# Side-chain changes in an antibody Fv against a DUF551 domain-containing protein

The target, a DUF551 domain-containing protein: MDKYVWHSVQDELPPSDAPMLILMVKHIYQNENDYERYMRLGFYAPAFGKRAWRDEFNDPLEHSDWYIVTHWTYAPEEPKET

The starting Fv, with heavy chain (HC) and light chain (LC) each numbered sequentially: VH: QVQLQESGPGLVAPSQSLSITCTVSGFEDNVNVLNWVRQPPGKGLEWLGMINFLGLAAYNSALKSRLSISKDNSKSQVFLKMNSLHTDDTARYYCARKLWYGFDYWGQGTTLTVSS VL: DIVLTQSPASLSASVGETVTITCRASGNIGPRVAWYQQKQGKSPQLLVYSASDRVDGVPSRFSGSGSGTQYSLKINSLQPEDFGSYYCQHSYNKIVTFGGGTKLEIK

Every structure and binding effect described here was predicted by computer rather than measured.

Step 1. The starting design served as the parent, and the change was Y to R at position 92 of the LC, in CDR-L3. The tyrosine only grazed target D59. The predicted effect was neutral, and the parent was kept. R92 made no lasting contact with the target, and small gains and losses elsewhere appeared to cancel. This position probably lay too far out for a positive charge to pair with the aspartate.

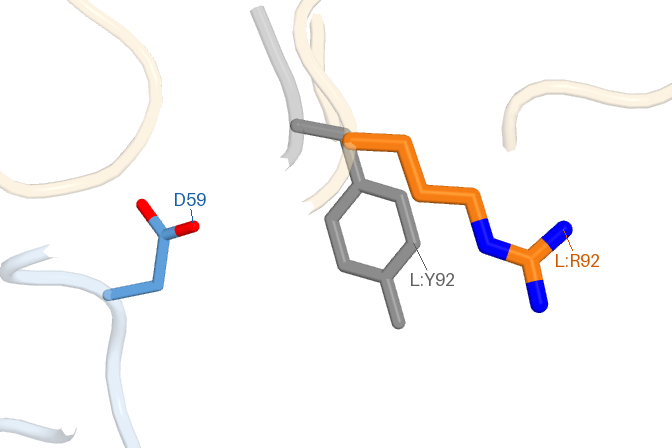
LC Y to R at position 92 beside target D59, with the old side chain in gray, the new one in orange and target residues in blue. In every panel, a dashed line is a polar contact in that particular model; the text counts only contacts that most of the models share.

Step 2. In CDR-H3, Y to D at position 101 of the HC replaced a ring that rested against target D59 and P60. The predicted effect was negative, so the change was dropped. D101 had no stable contact, and LC N93 lost its hold on target F57 and D59. The likely cost was the loss of a broad surface against the proline, perhaps compounded by placing a negative charge near D59.

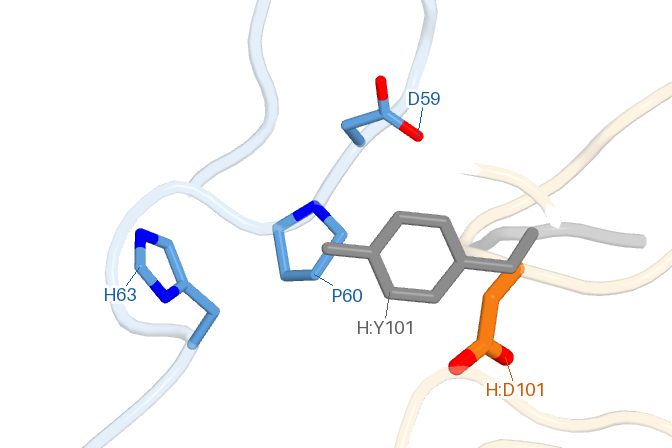
HC Y to D at position 101, with target D59, P60 and H63.

Step 3. At the base of CDR-H3, the change was R to Y at position 97 of the HC. The arginine sat close to another positive charge, target R54. A strongly negative effect was predicted, and the parent stayed. The variant could not be placed on the target with confidence, so no contacts explain the result. An arginine here often braces CDR-H3 in antibodies, and such a role may have outweighed any repulsion.

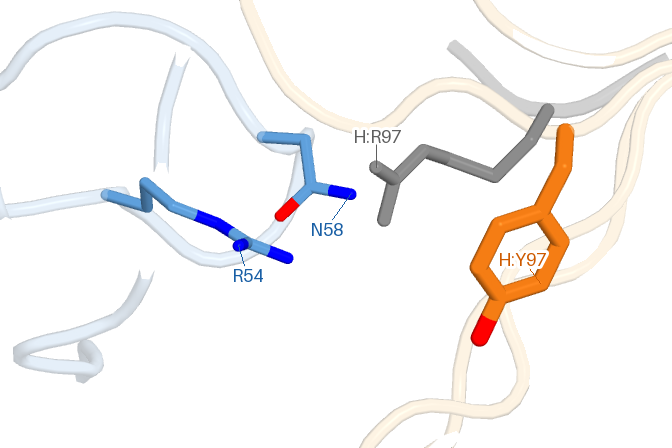
HC R to Y at position 97, with the variant overlaid on the parent's pose near target R54 and N58.

Step 4. Next came L to W at position 99 of the HC, in CDR-H3, where the leucine nestled among target A47, F48, R54 and N58. The predicted effect was strongly negative, and the change was discarded. No reliable binding arrangement emerged. One plausible reading is that leucine already filled the available space, leaving no room for the much larger, rigid indole ring.

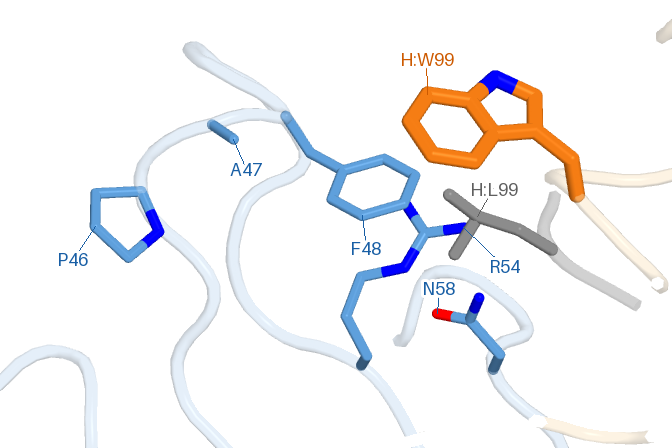
HC L to W at position 99, with target P46, A47, F48, R54 and N58.

Step 5. The change D to L at position 29 of the HC, in CDR-H1, replaced an aspartate that formed a salt bridge with target R54. Its predicted effect was negative, and the parent was retained. L29 found no steady partner, and in CDR-H3, HC L99 and W100 lost contact with target N58 and W53, respectively. New contacts from CDR-H2 apparently could not make up for the missing charge pair.

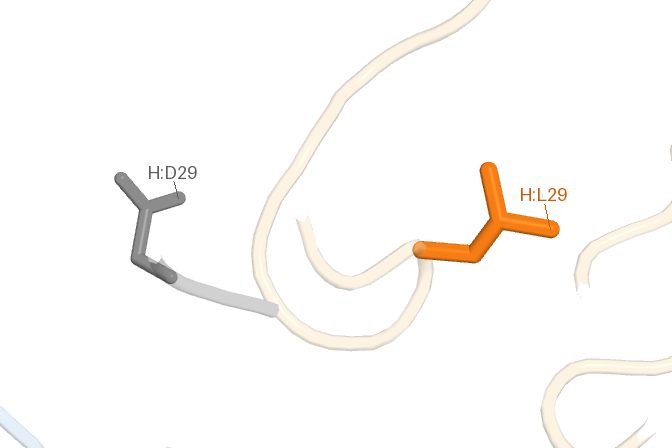
HC D to L at position 29, with the parent overlaid on the variant's pose and no target residue near enough to draw.

Step 6. Also in CDR-H1, V to T at position 33 of the HC altered a side chain that lay against target F57 and N58. The effect was predicted to be neutral, leaving the parent in place. T33 only brushed N58, while HC W100 picked up contact with that residue and HC Y101 gained a backbone hydrogen bond to target D59. Threonine has nearly the shape of valine, which may explain why the added polarity was tolerated.

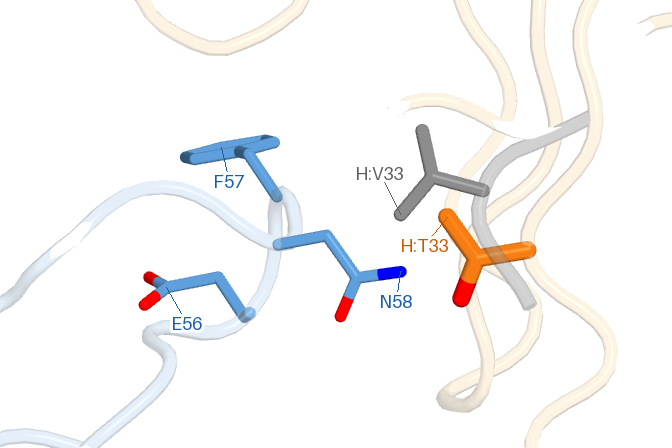
HC V to T at position 33, with target E56, F57 and N58.

Step 7. In CDR-H2, the change was F to V at position 53 of the HC, whose ring touched target M20, F43 and E56. The predicted effect was positive, and this variant became the parent. V53 gave up M20 but kept F43 and E56, and its backbone now hydrogen-bonded to that of E56, a role previously played by HC N52. That asparagine gained contact with target F57, and HC L54 reached target L41 and E56. The smaller side chain probably let the loop settle closer to the target.

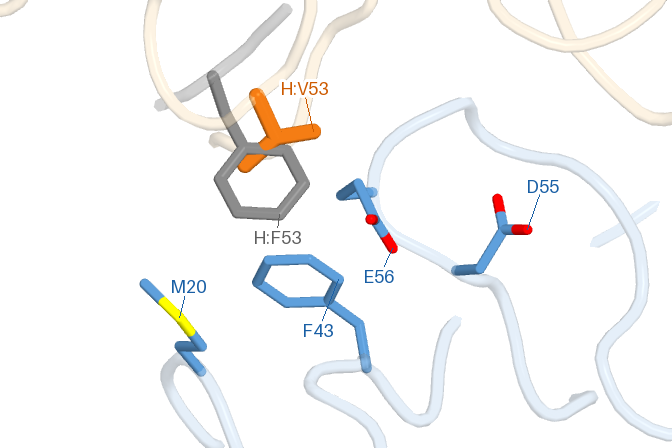
HC F to V at position 53, with target M20, F43, D55 and E56.

Step 8. On the new parent, Y to P at position 101 of the HC replaced the tyrosine lying against target D59 and P60. Here the predicted effect was strongly negative, and the change was rejected. P101 made no steady contact, and both HC V31 and HC L99 lost their interactions with target R54. As with aspartate, the ring's packing was gone. Proline also restricts the backbone and lacks an amide hydrogen, so it may have distorted CDR-H3 as well.

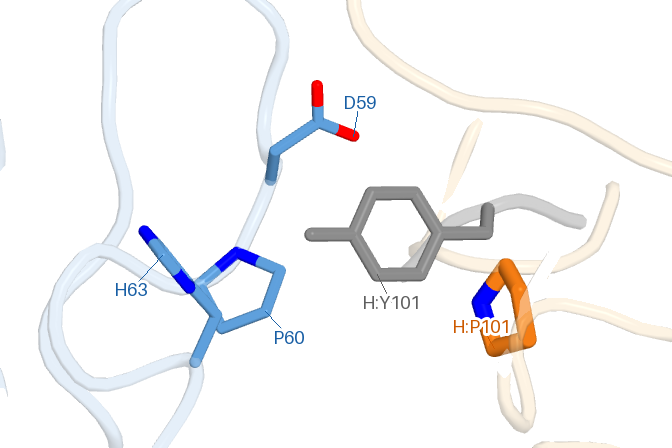
HC Y to P at position 101, with target D59, P60 and H63.

Step 9. The change L to M at position 54 of the HC, in CDR-H2, involved a leucine touching target M20, L41 and E56. The predicted effect was neutral, and leucine stayed. M54 still met M20 and L41, though no longer E56. This greasy patch seemed to accept either hydrophobic side chain, as might be expected from their similar size.

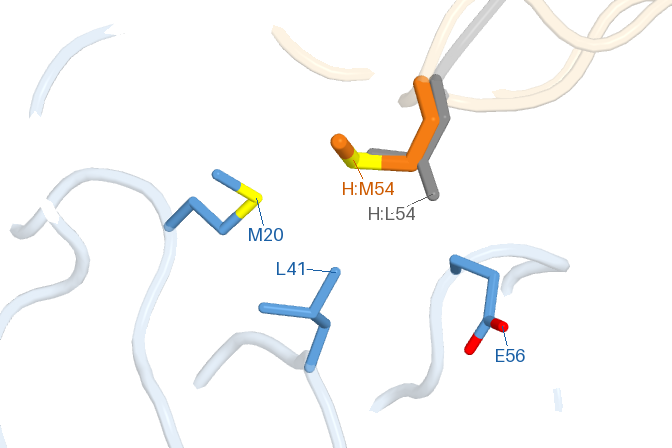
HC L to M at position 54, with target M20, L41 and E56.

Step 10. With D to T at position 29 of the HC, a small polar residue took the place of the aspartate paired with target R54. A negative effect was predicted, so the parent was unchanged. T29 did not engage the target, and HC L56 and L99 slipped away from target F57 and N58, respectively. Polarity alone seemed insufficient, since a hydroxyl cannot supply the charge for a salt bridge.

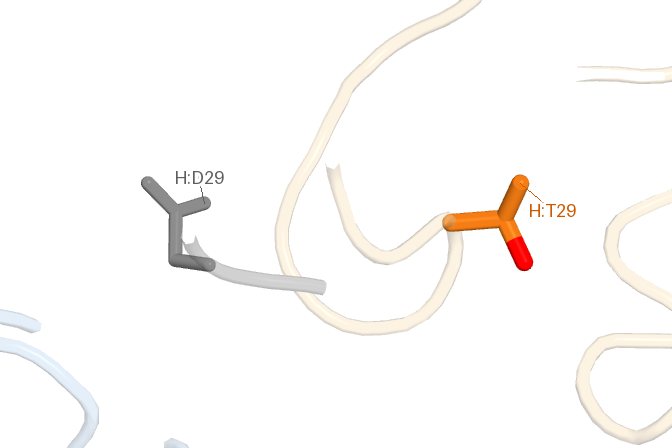
HC D to T at position 29, with the parent overlaid on the variant's pose and no target residue within drawing range.

Step 11. In CDR-H1, the change was V to E at position 31 of the HC. The valine lay against target F43, and its backbone hydrogen-bonded to target R54. The predicted effect was negative, and valine was kept. E31 made a backbone hydrogen bond to target N58 but lost both earlier contacts and formed no salt bridge with R54. A carboxylate was probably a poor neighbor for the aromatic face of F43.

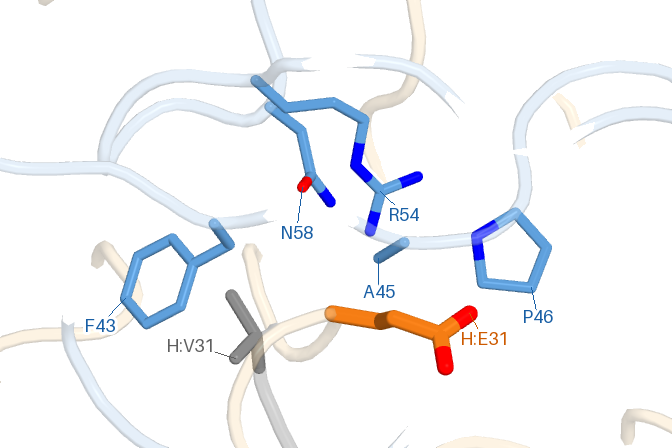
HC V to E at position 31, with target F43, A45, P46, R54 and N58.

Step 12. The change D to I at position 29 of the HC put a branched hydrophobic residue in place of the salt-bridge partner of target R54. Its effect was predicted to be negative, and it was not carried forward. I29 had no lasting contact, and the backbone hydrogen bond from HC V31 to R54 disappeared too. Leucine, threonine and isoleucine had all fared worse than aspartate, pointing to the charge as the feature that mattered.

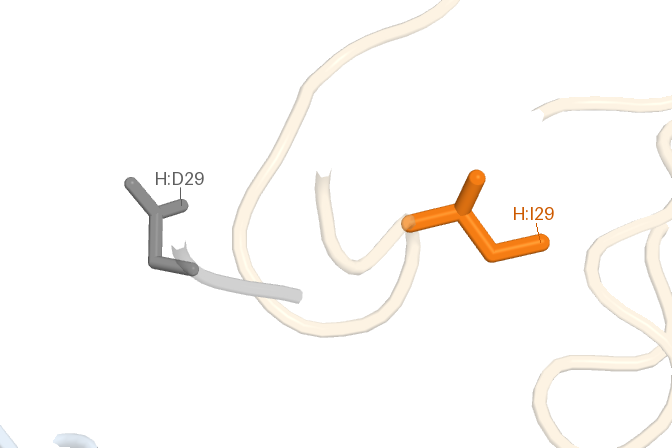
HC D to I at position 29, with the parent overlaid on the variant's pose and no target residue close enough to show.

Step 13. Then came V to H at position 31 of the HC, replacing the valine that touched target F43 and bonded through its backbone to target R54. The predicted effect was positive, making this variant the parent. H31 preserved both interactions, reached target P19 and added a backbone hydrogen bond to target N58. Its flat ring likely suited the proline and phenylalanine surfaces. Glutamate had also gained the N58 bond, so that bond alone was unlikely to explain the benefit.

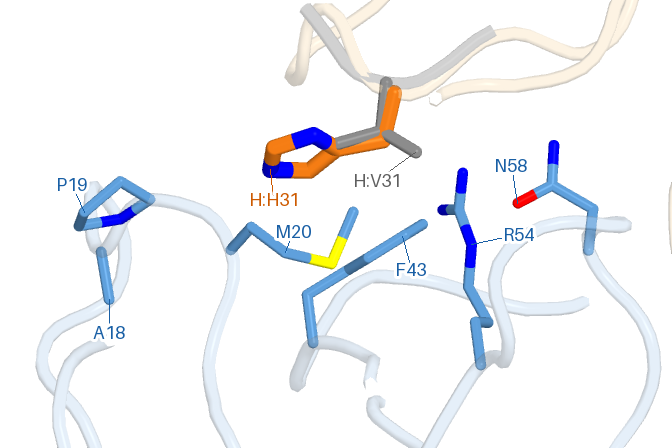
HC V to H at position 31, with target A18, P19, M20, F43, R54 and N58.

Step 14. In CDR-L3, K to R at position 94 of the LC exchanged a lysine that leaned on target F57. The predicted effect was neutral, and the parent stood. R94 leaned on the same residue. Both side chains are long and positively charged, and they probably offered the ring much the same surface.

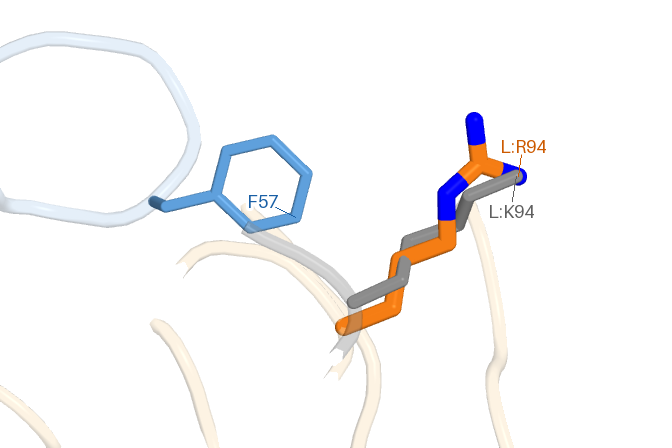
LC K to R at position 94, with target F57.

Step 15. Near the end of CDR-H3, the change was D to L at position 104 of the HC, where the aspartate touched target F48. The predicted effect was strongly negative, and aspartate was retained. The variant yielded no trustworthy complex, so the cause could not be read from contacts. In many antibodies, this aspartate pairs with the arginine at the loop's base, here HC R97. Losing that support may have mattered more than offering F48 a hydrophobic neighbor.

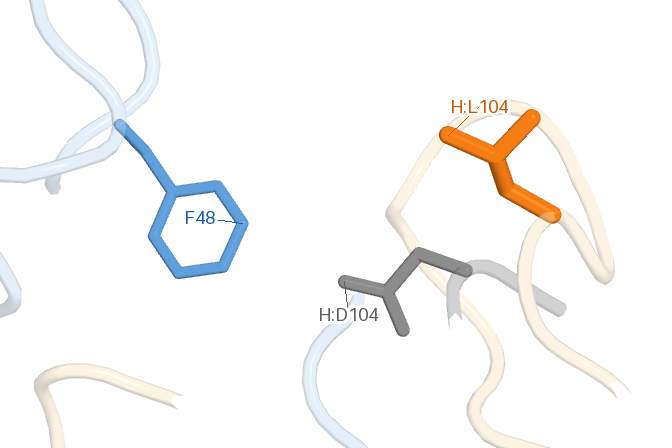
HC D to L at position 104, with target F48.

Step 16. The change V to L at position 96 of the LC, in CDR-L3, enlarged a residue that had no steady contact with the target. Its predicted effect was neutral, and the parent was kept. L96 likewise made no lasting contact, so the extra carbon apparently had nothing on the target to reach.

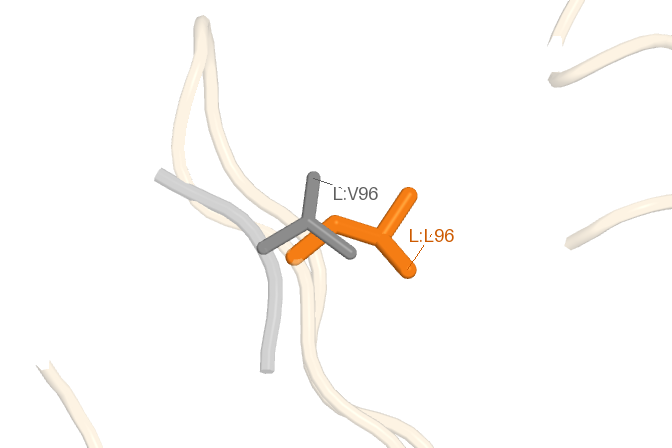
LC V to L at position 96, with no target residue near enough to draw.

The best design overall came from step 13 and carried two HC changes, F to V at position 53 and V to H at position 31. It was predicted to bind better than the starting Fv, and its interface was modelled with moderate confidence.

Its sequence: VH: QVQLQESGPGLVAPSQSLSITCTVSGFEDNHNVLNWVRQPPGKGLEWLGMINVLGLAAYNSALKSRLSISKDNSKSQVFLKMNSLHTDDTARYYCARKLWYGFDYWGQGTTLTVSS VL: DIVLTQSPASLSASVGETVTITCRASGNIGPRVAWYQQKQGKSPQLLVYSASDRVDGVPSRFSGSGSGTQYSLKINSLQPEDFGSYYCQHSYNKIVTFGGGTKLEIK

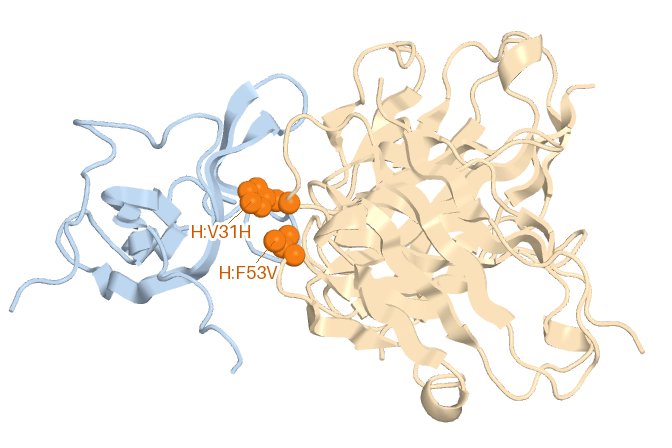
The whole final complex, with the target in pale blue, the Fv in pale orange and the changed side chains as orange spheres.

The predictions favor a binder that grips the target's loop from E56 to P60 and the neighboring strand residues F43, A47 and R54, mainly through the HC. In CDR-H3, HC L99 and W100 covered target A47, F48, R54 and N58, HC K98 formed a salt bridge with target D59, and HC Y101 lay against D59 and P60. Residues from both chains surrounded target F48 and F57. HC W100 and K98 were never varied, nor was HC E28, which paired with target R51 in the final model, so their importance rests on contacts alone.

The favored side chains are an acid at HC 29 for target R54, histidine at HC 31 against target P19 and F43, and a compact valine at HC 53, where the backbone can bond to target E56. Leucine is preferred to tryptophan at HC 99, and the tyrosine ring is worth keeping at HC 101. Conservative swaps appear tolerated at HC 33, HC 54, LC 94 and LC 96, and LC 92 accepts arginine without predicted gain.

The predictions argue against removing the charge at HC 29, placing an acid at HC 31 or 101, or putting proline at HC 101. They also favor leaving HC R97 and D104 alone, even though neither looks ideally matched to its target neighbor, probably because they hold CDR-H3 in shape.